# Nanobody mutations against a DUF2147 domain-containing protein

The target was a DUF2147 domain-containing protein from Bacteroidota.

Target sequence: MKTYEIWPYSLVLVMFGLLPTAAIAQADKLVGVWLNQDKDGRIEIYERANRYFGKIVWLNEPNEPNGQPKRDEKNPDTSLRNRQLLNLILLKNLHYKGENQWDDGSIYDARNGQTYRCKATLRNPSTLDLRGYVGFSLLGRTTTWTRVSY

Starting nanobody, numbered sequentially along the chain: QVQLVESGGGLVQAGDSLRLSCAASGRDANIAFMGWFRQALGKEREFVAVIVAAFDSTYYTDSVKGRFTISRDNAKNTVYLQMNSLKPEDTAVYYCARLRPGNTDGFGKPEAYEYWGQGTQVTVSS

Structure prediction before any mutation:
């Protein structure tokens, strides 16, 4: 009688150790520094509160021709237009969906001030397919990013 | 601060072609996400086509698919609607519009657009 009550406790403990660790390890595969498809920017993807974010950590051309830093001048919020593109958080709130896929995020395009829905698929440890889209992904564009560092 | 000016409308015969233009000007007058709508007499304004520059992608309502083509010229900051094989049912005032930032999922609905042109009349006679 008492041995079977210990048995459910032992099974629950094992399951807790396996499930959370495996899910965290899978979701965190997105973390690292990535070179975008055009090779003009590097984005650091990081985790916060079980969601994934990406900020610009390097730009091939960080300054305008006049020598001033590139700024977020197309932002629809005029109070944000003076911020630099360097360190801008352009990826927000990606949520792990299993099977090397993250979804329900957003991507901000500083060239036009638009924000799109975003999903990501890790094709292999060093290759990330990042899709910006509208609706149910019928209108969108997928770019391939390559890992620079973990 | 954005002005949209449509041109190119007119009276044509069924089966003819017509090209509408939508020139964008003013402060922050990008054409990154532009739509065409039309309104026939006594009807609601309805979606016709959209172009999303970042995706180089277009989408059309079913009744114009294969006949109409939306395109853009970034150098002229202008969006076009090429209308081929026109039918009397295409008779309407045609409007171009720019999507309100952040409303991308609603691109088929007029409420998602923040700037509108004055419209250009297209009349197709049989």

All structures and binding outcomes here were computed, not measured in experiments.

## 1. F33→I

The nanobody's F33, in CDR1, rested against target Y116 and V134. Replacing it with isoleucine was predicted to boost binding, and this variant became the parent sequence.

I33 touched target Q114 instead. The binder's V52 reached target V134 and L139, and its P101 formed a backbone hydrogen bond with target T115, although some other packing was lost. The smaller side chain may have let neighboring loops settle closer.

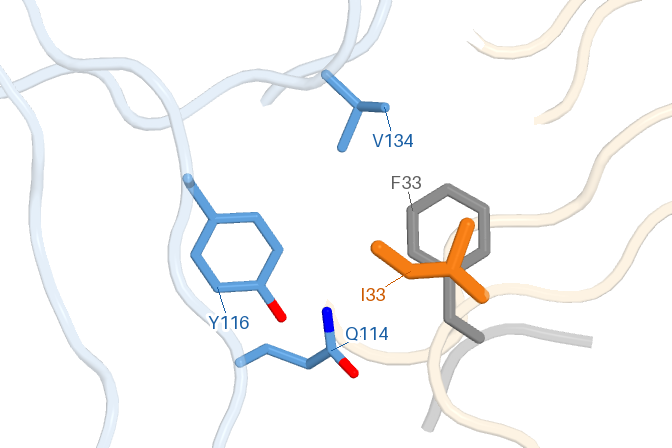
F33→I near target Q114, Y116 and V134, with the old side chain gray, the new one orange and target residues blue. Dashes in these pictures mark polar contacts in a single prediction; only those that persist from model to model count as bonds in the text.

## 2. V52→H

In CDR2, V52 packed against the target's hydrophobic V134 and L139. Histidine here was predicted to be deleterious.

H52 leaned on target Y116 and hydrogen-bonded to it, but left both of valine's partners, while binder F55 lost target G132 and Y133. The new bond probably could not compensate for the nonpolar packing given up.

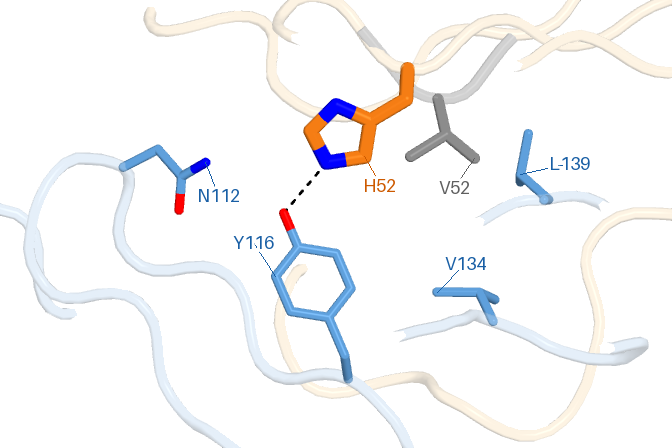
V52→H with target N112, Y116, V134 and L139.

## 3. P101→Y/F107→I

Both mutations lay in CDR3. P101 touched target P76 and hydrogen-bonded through its backbone to Q114 and T115, while F107 covered target V134, G135, F136 and L139. By the score, the variant was inferior to the parent sequence.

Y101 contacted target P76, G113 and Q114 without either hydrogen bond, and I107 retained only L139. Either loss could have outweighed the polar contacts gained elsewhere.

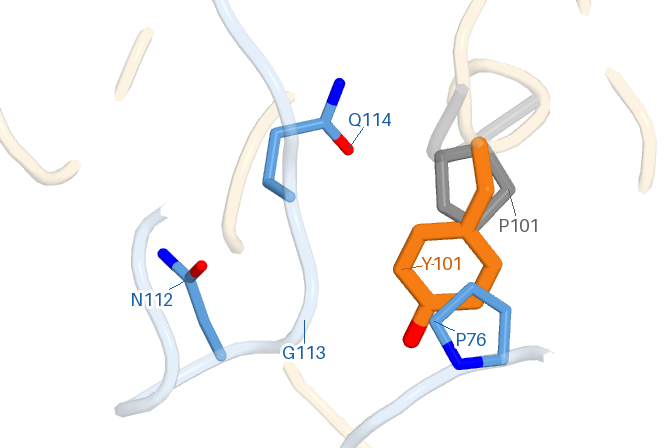
P101→Y with target P76, N112, G113 and Q114.

## 4. Y59→R/F107→L

Two aromatic residues were replaced: Y59 in CDR2, which touched target F136, and F107, which spanned target V134, G135, F136 and L139. The pair was predicted to diminish binding.

R59 lay against target L139, L107 kept only V134, and binder V52 lost its packing. This nonpolar patch may prefer broad rings to a charged or smaller side chain, though the two effects could not be separated.

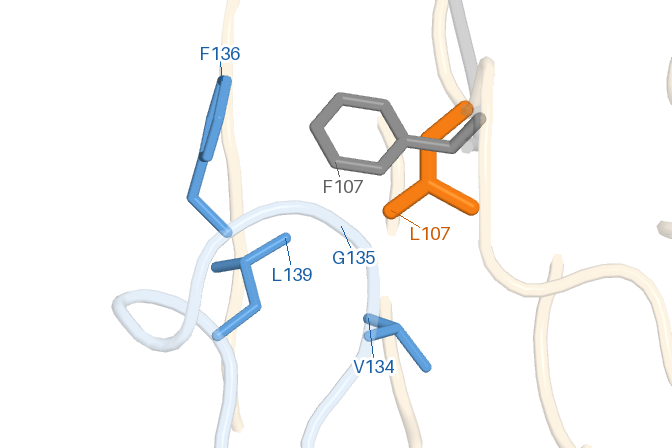
F107→L with target V134, G135, F136 and L139.

## 5. L99→V/P101→K

L99 in CDR3 only grazed target V134, whereas P101 met target P76, Q114 and T115. This combination was predicted to be severely harmful.

V99 made no lasting contact. K101 hydrogen-bonded to the backbone of target K74 and N112, but the bond to T115 disappeared, as did some packing by binder V52, T104 and F107. Proline's rigidity may have held CDR3 in shape, although the mutation at 99 could also have contributed.

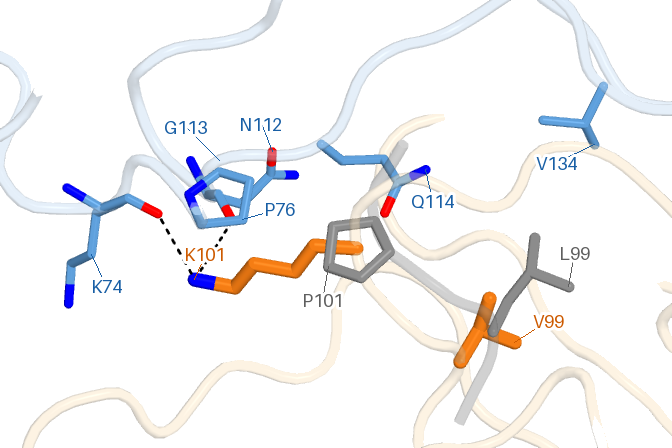
L99→V and P101→K with target K74, P76, N112, G113, Q114 and V134.

## 6. T104→S

T104 in CDR3 lay along the target strand formed by T115, Y116 and R117. Removing its methyl group was predicted to be neutral, so the parent sequence was kept.

S104 shifted to target V134 and formed a backbone hydrogen bond with G135. Binder D105 gained a salt bridge to target R117, while binder P101 lost its bond to T115. These changes apparently balanced out.

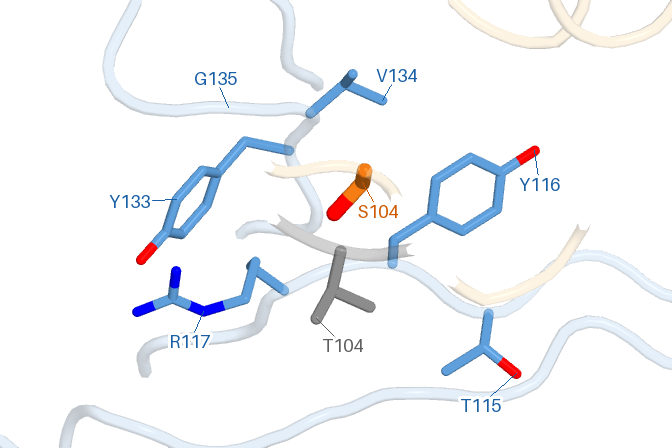
T104→S with target T115, Y116, R117, Y133, V134 and G135.

## 7. A32→L/T104→P

A32 in CDR1 touched target Q114, and T104 rested on target T115, Y116 and R117. Together, the mutations were predicted to be beneficial, and both were carried forward.

L32 packed against target N112. P104 kept threonine's partners and added a backbone hydrogen bond with G135, while binder I33 reached target V134. Extra nonpolar surface or a stiffer CDR3 might explain the gain, but neither mutation was tested alone.

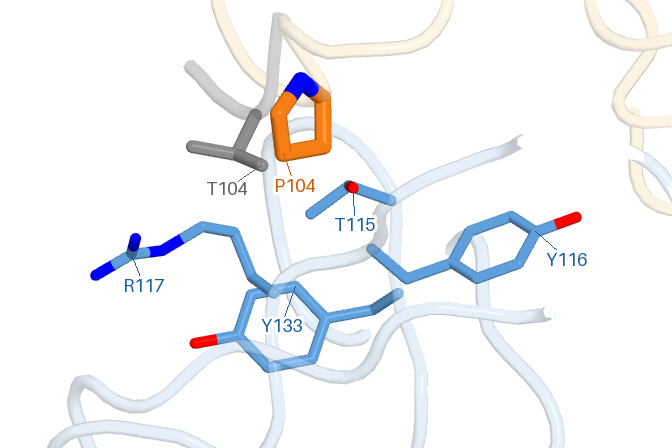
T104→P with target T115, Y116, R117 and Y133.

## 8. F55→E/P104→M

The ring of F55 in CDR2 sat among target Y116, G132, G140 and R141, and P104 lay on target T115, Y116 and R117. The variant was far inferior by the score.

It could not be placed reliably on the target, so its contacts were unknown. Burying a charge where a ring had fitted would probably be costly, even near an arginine, but methionine's share remained unresolved.

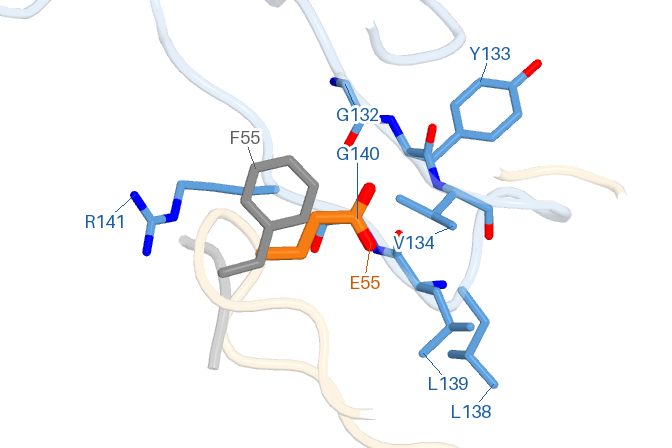
F55→E, laid onto the parent's pose, with target G132, Y133, V134, L138, L139, G140 and R141.

## 9. F55→Q/P104→T

Here glutamine replaced the ring that touched target Y116, G132, G140 and R141, and position 104, on the T115–R117 strand, returned to threonine. Binding was predicted to diminish sharply.

Q55 kept target G140 and R141 and hydrogen-bonded to the R141 backbone, but lost Y116 and G132. Because T104 reproduced proline's contacts, the missing ring was the likelier cause.

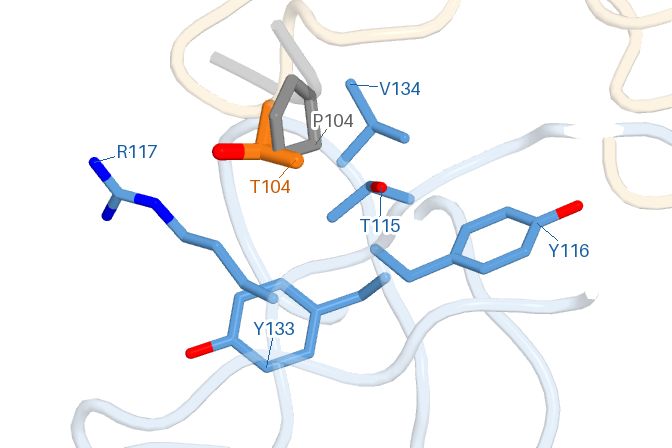
P104→T with target T115, Y116, R117, Y133 and V134.

## 10. Y59→V

In the parent sequence, Y59 contacted target F136 and L139. Valine at this position was predicted to be strongly deleterious.

V59 reached only L139, and binder F107 also lost target F136. Since this was a single mutation, the cost belonged to position 59. Hydrophobicity alone seemed insufficient, and tyrosine's long, flat side chain probably helped hold the contact with F136 together.

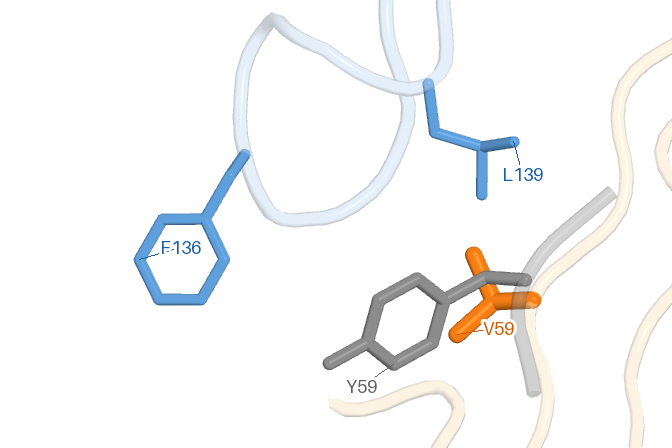
Y59→V with target F136 and L139.

## 11. L99→I

L99 made only glancing contact with target V134. Exchanging it for its isomer was predicted to be harmful.

I99 just brushed target Q114, and binder P104 traded target R117 for V134. These small shifts did not clearly explain the result. Isoleucine, like the valine tried earlier, branches next to the backbone, which may suit this part of CDR3 poorly.

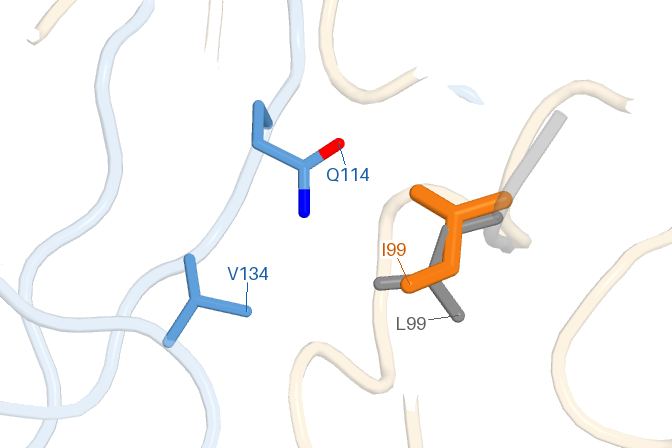
L99→I with target Q114 and V134.

## 12. T58→Y

T58 in CDR2 lay at the fringe of the interface, scarcely reaching target L139. The much larger tyrosine was predicted to be harmless but no help, and it was not adopted.

Y58 was equally marginal, and no other contacts changed. The added ring apparently found nothing to pack against.

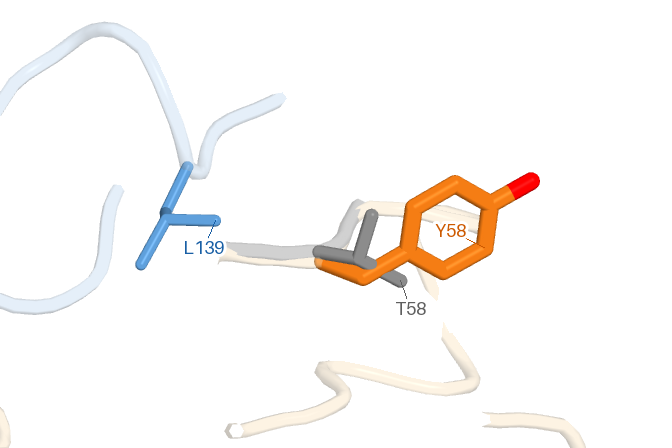
T58→Y with target L139.

## 13. R27→K/F55→N

R27 in CDR1 had no persistent partner, whereas F55 packed against target Y116, G132, G140 and R141. This variant fell far below the parent sequence by the score.

K27 also stayed clear of the target. N55 touched target R141 and hydrogen-bonded to the G140 backbone, but lost Y116 and G132, and binder A54 lost its backbone bond to R141. As with glutamine, a small polar contact seemed a poor substitute for the ring.

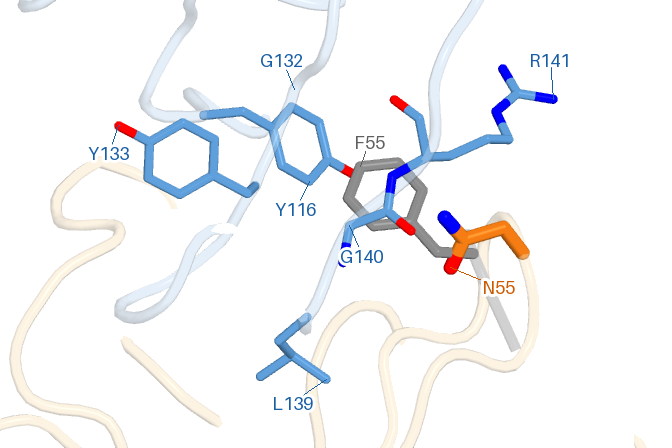
F55→N with target Y116, G132, Y133, L139, G140 and R141.

## 14. G106→L/G108→L

These two glycines flanked F107 in CDR3, and neither touched the target consistently. Converting both to leucine was predicted to diminish binding.

The leucines found no partners, and packing shifted elsewhere, with binder I33 losing target V134 and binder P104 losing target R117. Glycine permits backbone angles that leucine disfavors, so one or both glycines may have been needed to shape the loop.

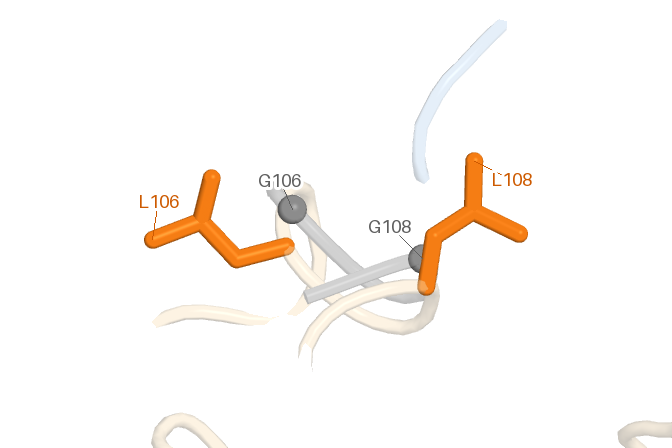
G106→L and G108→L, with no target residue near enough to be drawn.

## 15. Y59→M/P104→D

Y59 rested on target F136 and L139, and P104 on target T115, Y116 and R117. The double mutation was predicted to be deleterious.

M59 touched target L138 and L139 but not F136. D104 formed a salt bridge with target R117 while giving up T115 and Y116. The ion pair apparently did not make up for packing lost at one or both sites.

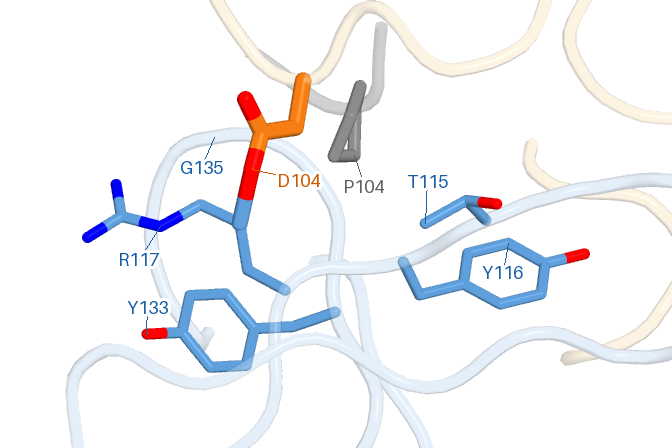
P104→D with target T115, Y116, R117, Y133 and G135.

## 16. R27→Y/D105→N

R27 lacked a stable contact, and D105 in CDR3 packed against target R117. Removing both charges was predicted to be neutral, leaving the parent sequence in place.

Y27 remained unengaged, and N105 only skimmed target R117 and G135. Binder I33 and P101 lost some contacts without evident cost. Neither charge seemed essential, although opposing effects could have canceled.

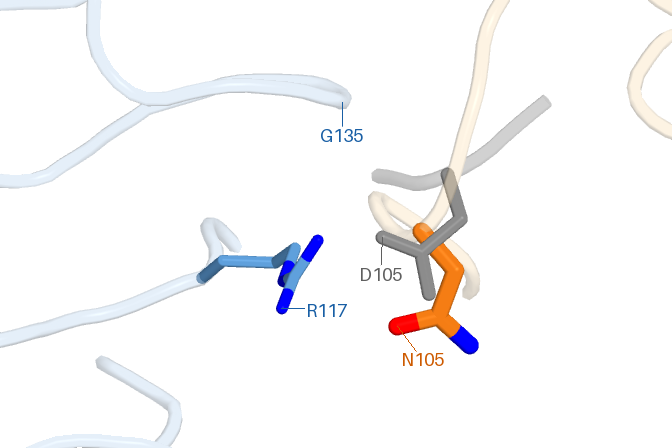
D105→N with target R117 and G135.

## 17. L32→H/P104→L

L32 touched target N112, while P104 packed on target T115, Y116 and R117 and hydrogen-bonded to G135. The variant was superior by the score, and both mutations were kept.

H32 contacted both target N112 and Q114. L104 retained proline's packing partners, extended to target S106, and hydrogen-bonded through its backbone to R117 instead of G135. Broader coverage at either site may have outweighed the contacts lost by binder I33 and P101.

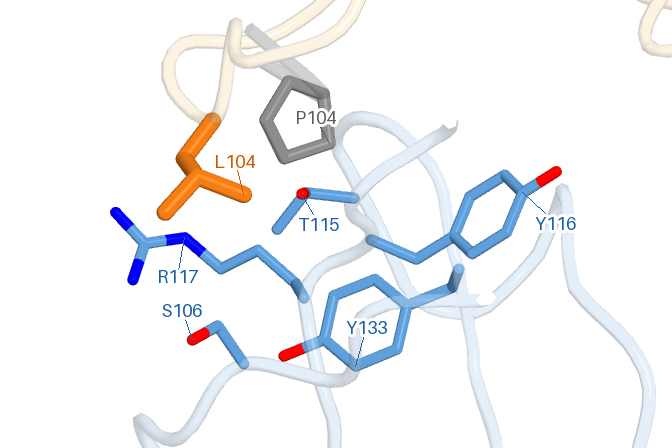
P104→L with target S106, T115, Y116, R117 and Y133.

## What the predictions favor

Variant 17 was the best overall and was predicted to bind far better than the starting nanobody, with a confidently modelled interface. It differed from the start by A32→H/F33→I/T104→L.

Final sequence: QVQLVESGGGLVQAGDSLRLSCAASGRDANIHIMGWFRQALGKEREFVAVIVAAFDSTYYTDSVKGRFTISRDNAKNTVYLQMNSLKPEDTAVYYCARLRPGNLDGFGKPEAYEYWGQGTQVTVSS

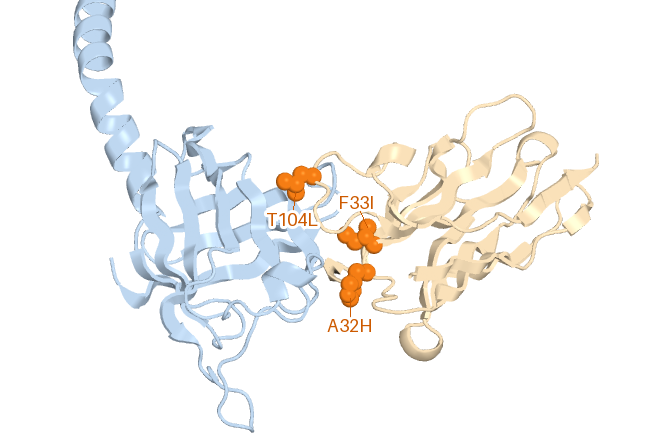
The final complex, with the target pale blue, the binder pale orange and side chains that differ from the start as orange spheres.

The predictions favored aromatic residues at binder positions 55, 59 and 107. In the final design, F55 lay between target Y116 and the stretches G132–Y133 and L139–R141, while Y59 and F107, together with the compact V52, covered the nonpolar patch around target V134 and L139. Every variant that replaced one of these residues fared worse, although only positions 52 and 59 were mutated alone.

Along target N112–R117, the predictions favored isoleucine over phenylalanine at binder position 33, histidine at 32, proline at 101 and a nonpolar residue, ultimately leucine, at 104. The gains at 32 and 104 came only in pairs. Binder D28 formed a salt bridge with target R81 in both the starting and final designs, but its value was never tested. Binder positions 27, 58 and 105 appeared tolerant.

The predictions argued against polar replacements for binder F55, shortening Y59, branching next to the backbone at 99, and replacing both glycines around F107. New hydrogen bonds and salt bridges generally did not rescue variants that gave up close packing.